The target is a glutamine amidotransferase domain-containing protein from Candidatus Rokubacteria bacterium.

Target sequence: MEVARVGIVGDFDAGYEIHHTSDRALAQLGLRPQWVASSEVSAQRPEERLAGYAGLLIAPASRPYRSIAGVHAAIRFARERGVPLVGT

Starting nanobody, numbered sequentially along the chain: QVQLQESGGGLVQTGGSLRLSCKASGRTDLLGSMAWSRQAPGKQREFVASIDLYDGTTYYSGSVKGRFTVSRDNAKETVYLQMNDLKPEDSAVYYCAAGYATYEGSGDYAYLYWGRGTQVTVSS

A model of the two together, with the target as the first chain:
């Protein structure tokens, strides 16, 4: 049985404790956390990067997102495809 | 609370090979990725290679691709770096790193834990 992947959409900041806490919490639940930079999400074709995750988490920002459009596209993708989404 | 210990560094001639090991201990069951970085004197630390501990997918920097291979043991407690065709510019302290998440691609990883490093010196 494959371990469910969760996409963490946002821009990882090693100095931001909440990003580390999120990684650890997901791993403790038996999930595979995988970071997806906001700039890697296409506004036109978000499925190219986001297909295959069992769920998405929108990471809190320590600084402005590299691409707010990418974050918006990830939220739309989750809503339209019925993918579980947790935001902050 | 993960401790990382590198081993296998040393002196080798240009064109030679060396194999580094990194053993993780402590609460290692939740680790999602491990990586190698290096730092030469007076330079910034740079990413070398990483491995996803769930599926074994590997990533390499352009400067080492085709010459270096990262691998792991079945218990996911030890990762290796096989370094072939070594060049003087590969001389550095090599660091092992580990974290809970993975990141598709090379270079931009969230590694929380770092080892003390092992010296690799490549002579002409």
């Amino acid at each position: 049985m494959e371990v469910a992947r969760v996409g963490i959409v946002g821009d990882f900041d090693a100095g931001y404790e909440i990003h580390h806490t999120s990684d650890r919490a997901l791993a403790q639940l038996g999930l595979r956390p995988q970071w997806v930079a906001s700039s890697e999400v296409s506004a036109q074709r978000p499925e190219e990067r986001l297909a295959g995750y069992a769920g998405l988490l929108i990471a809190p920002a320590s600084r402005p997102y590299r691409s707010i459009a990418g974050v918006h596209a990830a939220i739309r993708f989750a809503r339209e495809r019925g993918v579980p989404l947790v935001g902050t | 609370q993960v401790q990382l210990q590198e081993s296998g560094g040393g002196l080798v001639q240009t064109g030679g090979s060396l194999r580094l090991s990194c053993k993780a201990s402590g609460r290692t069951d939740l680790l999602g990725s491990m990586a190698w970085s290096r730092q030469a004197p007076g330079k910034q630390r740079e990413f070398v290679a990483s491995i996803d501990l769930y599926d074994g997918t590997t990533y390499y920097s352009g400067s080492v691709k085709g010459r270096f291979t990262v691998s792991r043991d079945n218990a996911k407690e030890t990762v290796y770096l096989q370094m072939n065709d070594l060049k003087p510019e590969d001389s550095a302290v090599y660091y092992c790193a580990a974290g809970y998440a993975t990141y598709e691609g090379s270079g931009d990883y969230a590694y929380l834990y770092w080892g003390r490093g092992t010296q690799v010196t490549v002579s002409s």

Every structure here, and every effect on binding, is a computed prediction rather than a measurement.

Does Y103P/L112F, in the binder's CDR3, undermine what the starting design does well? No, it builds on it, with better predicted binding. Phe112 takes over from leucine against the target's His20, and as the pose shifts, binder Tyr100 and Tyr113 reach that histidine too. This aromatic cluster may outweigh the losses: Pro103 gives up tyrosine's packing on target Trp35, and binder Thr102 loses its backbone hydrogen bond there. This design becomes the current lead.

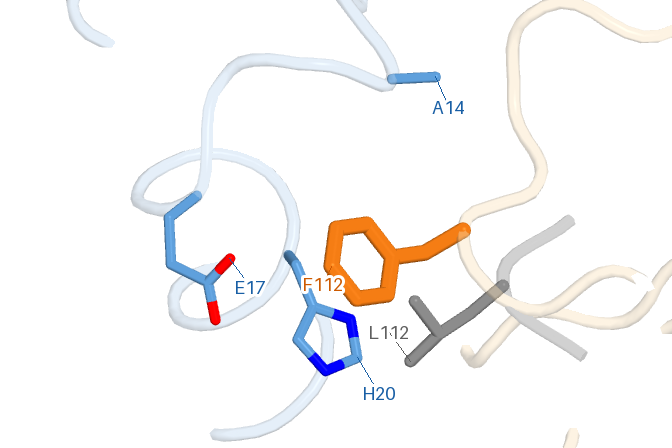
L112F near target Ala14, Glu17 and His20, with the old side chain gray, the new one orange and target residues blue. Here and below, any dashes link polar atoms that lie close in one sampled model; the text goes by what most predictions agree on, which may be fewer bonds.

What does G105D/F112L do to affinity? It lowers it, by prediction, and no reliable pose emerges. Binder Gly105 had no consistent contact, while Phe112 lay against target His20. Losing the ring or restricting a flexible glycine could each be responsible, and neither replacement is kept.

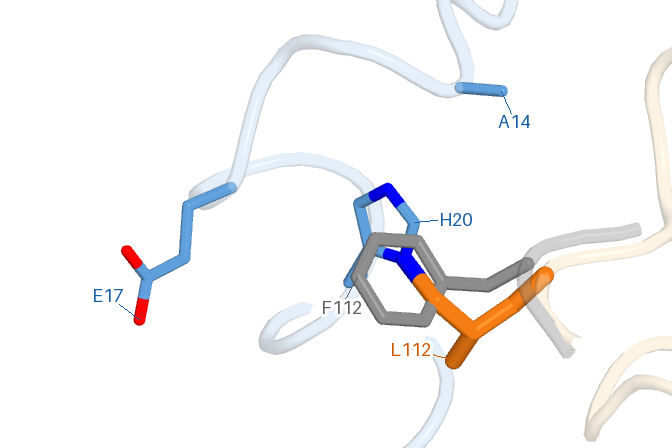
F112L near target Ala14, Glu17 and His20.

Judge E104L/A110I: does binding drop? No, it is predicted to climb. Binder Glu104 hydrogen-bonded to target Gln34 and rested on Arg49; leucine packs against both, and against Val36. Ile110 settles onto target Trp35, which alanine only grazed. Greasy side chains seem to suit this surface, though the two share the credit. Both are carried forward.

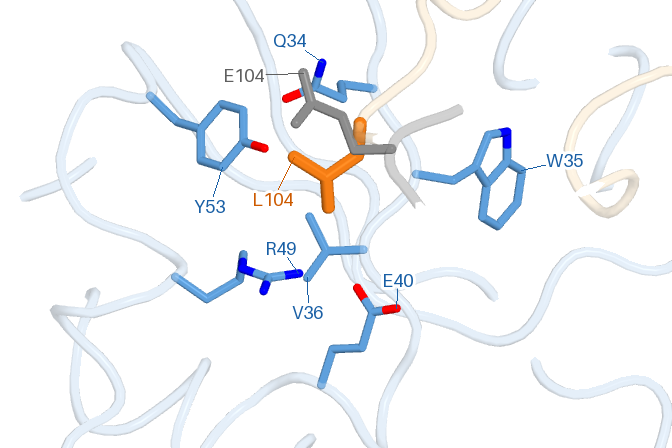
E104L among target Gln34, Trp35, Val36 and Arg49.

Does D52E/A101R undermine the current lead? Yes, severely, in the prediction, which finds no dependable pose. Asp52 in CDR2 formed a salt bridge with target Arg32, and binder Ala101 sat against target Pro33. Glutamate keeps the charge but changes its reach, while arginine may be too large for alanine's place. Both are discarded.

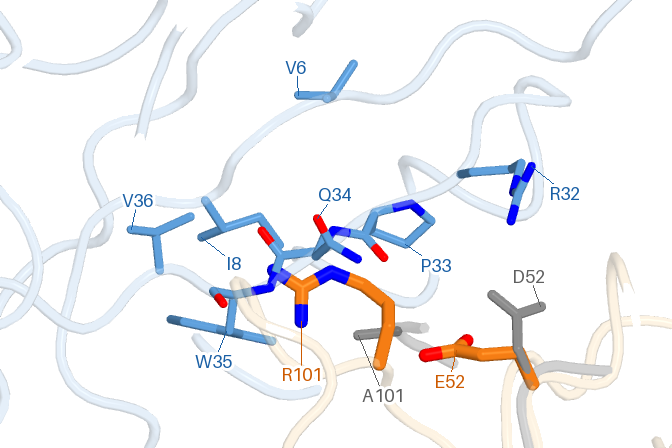
D52E/A101R overlaid on the earlier pose, near target Arg32, Pro33 and Gln34.

What does Y54F/I110W do to affinity? It sharply lowers the expected affinity and leaves the pose uncertain. Binder Tyr54 packed on target Arg32, and Ile110 on target Trp35. Phenylalanine removes only a hydroxyl, whereas tryptophan adds considerable bulk, so crowding is a plausible but unproven cause. The current lead stands.

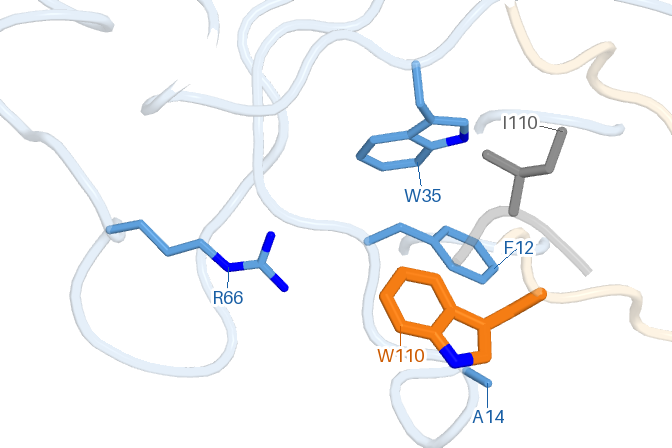
I110W near target Phe12, Ala14 and Trp35.

Take Y109F/F112R: does binding drop? No, computed binding holds steady. Either ring at binder position 109 only brushes target Phe12 and Trp35. Arg112 keeps the contact with target His20 and trades Ala14 for a salt bridge to Glu17, but binder Tyr100 and Tyr113 leave His20. The gains and losses appear to cancel, and the design is not adopted.

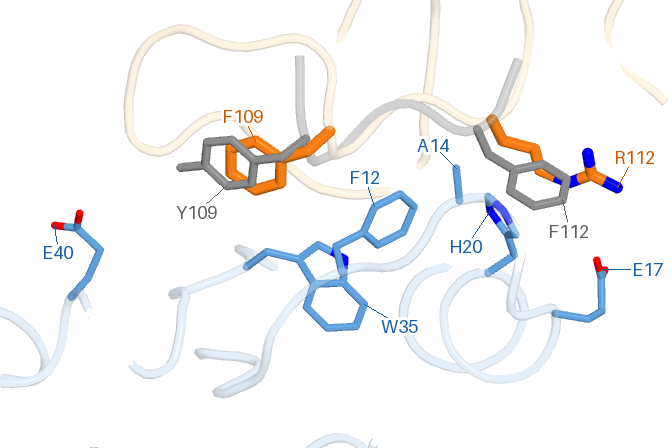
Y109F/F112R with target Phe12, Glu17, His20 and Trp35.

Does G99S weaken what the current lead has? No, it is predicted to strengthen it. Glycine at this CDR3 position had no lasting contact, and serine only just reaches target Asp23. So light a touch explains little; perhaps serine steadies the loop beside binder Tyr100. Ser99 is kept.

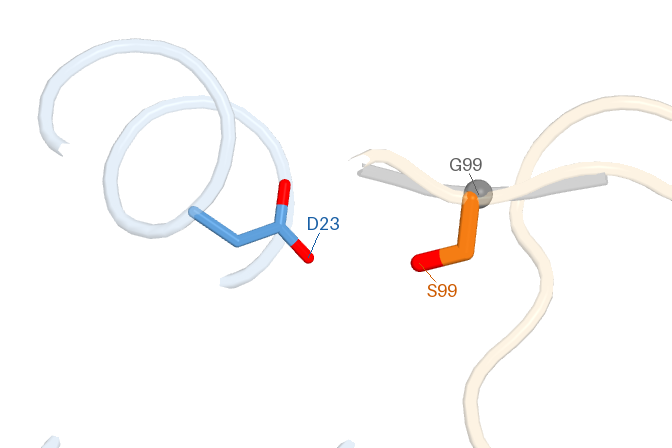
G99S beside target Asp23.

How does Y100R affect affinity? Predicted affinity falls steeply, with no convincing pose. Binder Tyr100 lay across the target helix, touching His20, Asp23, Arg24 and Ala27. Arginine might pair with Asp23, but it lacks the broad aromatic ring and would bring a positive charge near Arg24. Tyrosine stays.

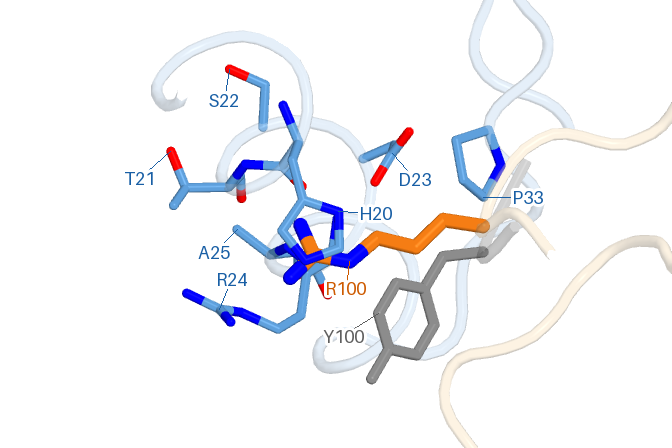
Y100R overlaid on the earlier pose, near target His20, Asp23 and Arg24.

Consider D55N/P103Y: does binding drop? No, modelled binding climbs. In CDR2, Asn55 lets go of target Arg32, which aspartate was by now hardly touching. Binder Pro103 offered a backbone hydrogen bond to target Gln34; the restored tyrosine packs on Trp35 and Glu40 and hydrogen-bonds to the latter. Binder Thr102 regains its backbone bond to Trp35, plausibly helped by the removal of proline next door. The earlier gain may therefore have owed little to proline. This design is the current lead.

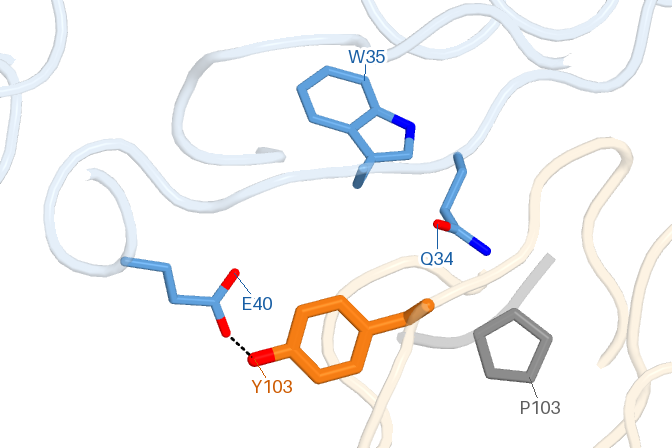
P103Y with target Gln34, Trp35 and Glu40.

Does Y111A undermine the current lead? Yes, the predicted damage is large, and no pose can be trusted. Binder Tyr111 merely skimmed target Phe12 and Ala14, so its contacts do not account for this. The ring may support the shape of CDR3, and it is retained.

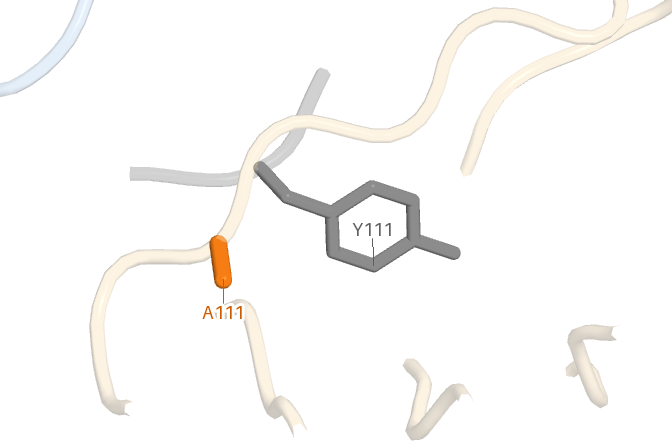
Y111A, with no target residue close enough to be drawn.

What does L30V/I110Y do to affinity? It lowers it greatly, as computed. Leu30 in CDR1 packed on target Ala27 and Gln28, but the shorter valine scarcely reaches Ala27. Binder Ile110 touched target Phe12 and Trp35, whereas tyrosine keeps only Phe12. The pose shifts, and contacts with target His20, Glu40 and Arg49 are lost elsewhere. Either replacement could be the cause, and both are dropped.

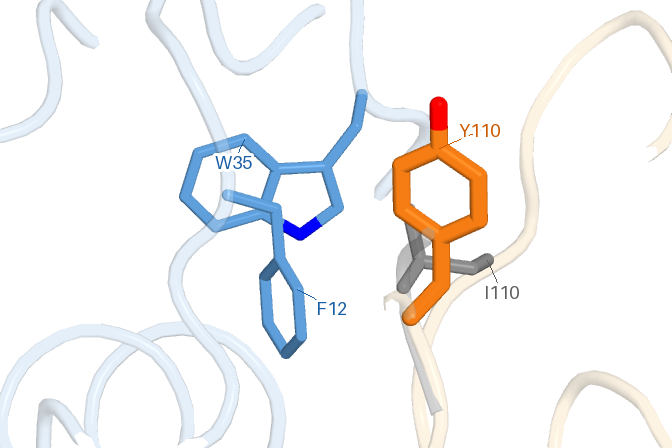
I110Y near target Phe12 and Trp35.

Judge Y109H: does binding drop? No, it is expected to climb. Like tyrosine, histidine at this CDR3 position only grazes target Phe12. Elsewhere, binder Phe112 regains target Ala14 while binder Tyr103 slips off target Trp35. These small exchanges leave the gain unexplained, but His109 joins the current lead.

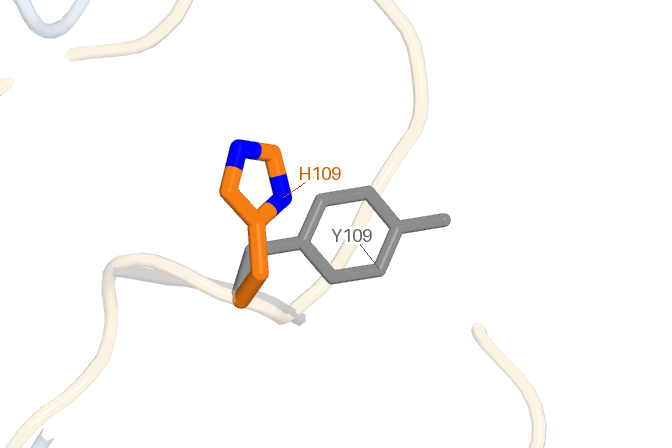
Y109H, with no target residue near enough to be shown.

Does L30V/S99L erode what the current lead does well? Yes, heavily, according to the prediction, which settles on no pose. Binder Leu30, which covered target Ala27 and Gln28, is shortened again, and a bulky leucine replaces the serine beside target Asp23. Lost reach or crowding could explain it. Neither replacement is kept.

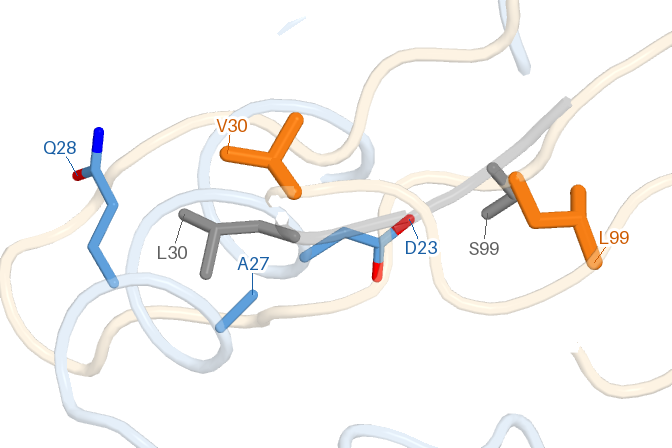
L30V/S99L overlaid on the earlier pose, with target Asp23, Ala27 and Gln28.

What does Y54F/Y100R do to affinity? Computed affinity plunges, and the pose is unresolved. Binder Tyr54 rested on target Arg32, and Tyr100 on the target helix. Since Y100R alone was already very damaging, this says little about Phe54. The current lead is unchanged.

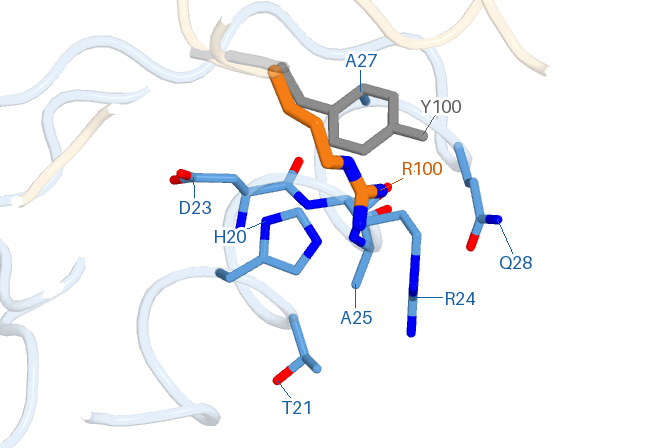
Y100R overlaid on the earlier pose, beside target His20, Asp23, Arg24 and Ala27.

Now Y100R/Y111S: does binding drop? Yes, predicted binding drops a long way, without a credible pose. The binder loses both the ring spanning the target helix and the one at the edge of target Phe12 and Ala14. Replacing either tyrosine alone was costly, so both may contribute. The design is set aside.

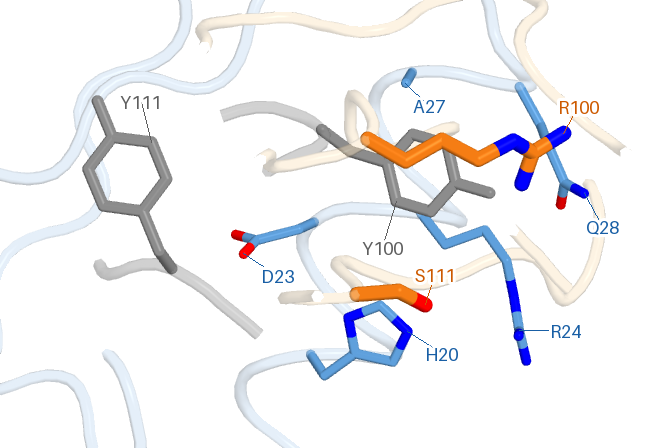
Y100R/Y111S overlaid on the earlier pose, near target His20, Asp23, Arg24 and Ala27.

Does Y54F/Y100S undermine the current lead? Yes, by a wide predicted margin. Binder Phe54 still packs on target Arg32, but Ser100 loses target His20 and Ala27 and only brushes Asp23, Arg24 and Pro33. Binder Phe112 also leaves target Ala14. Because serine is uncharged, the likelier lesson is that position 100 needs the ring's coverage, although Y54F is never tested alone. Both tyrosines stay.

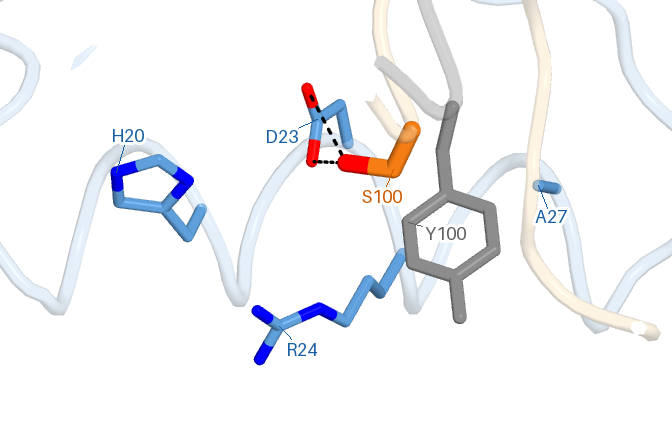
Y100S facing target His20, Asp23, Arg24 and Ala27.

The best design overall carries D55N/G99S/E104L/Y109H/A110I/L112F. It has a confidently modelled interface and is predicted to bind far better than the start.

Final sequence: QVQLQESGGGLVQTGGSLRLSCKASGRTDLLGSMAWSRQAPGKQREFVASIDLYNGTTYYSGSVKGRFTVSRDNAKETVYLQMNDLKPEDSAVYYCAASYATYLGSGDHIYFYWGRGTQVTVSS

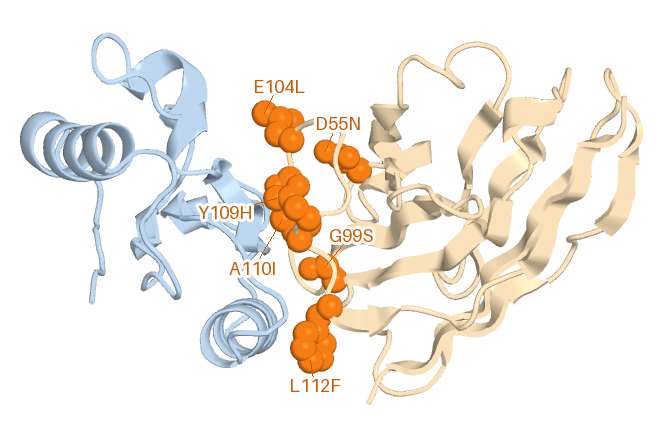
The whole final complex, with the target pale blue, the binder pale orange and side chains that differ from the start as orange spheres.

So what does this target want? The predictions favor a binder whose CDR3 covers both a helix and a strand. On the target helix, they favor tyrosine at binder position 100, with Phe112 and Tyr113 gathered around target His20 and the binder's Leu30 reaching Ala27 and Gln28. Along the target strand, they favor the binder's small Ala101 against Pro33, Thr102 pairing its backbone with Pro33 and Trp35, and Tyr54 against Arg32. Medium-sized hydrophobic side chains suit binder positions 104 and 110, facing target Gln34, Arg49 and Trp35, while binder Tyr103 supplies a hydrogen bond to target Glu40. The binder's Ser99, His109 and Tyr111 are also favored, despite little direct contact.

The predictions argue most clearly against arginine at binder position 100 and alanine at 111. Large aromatics at 110, valine at 30, leucine at 99, serine at 100 and arginine at 101 also look best avoided, though each was tried only alongside another replacement.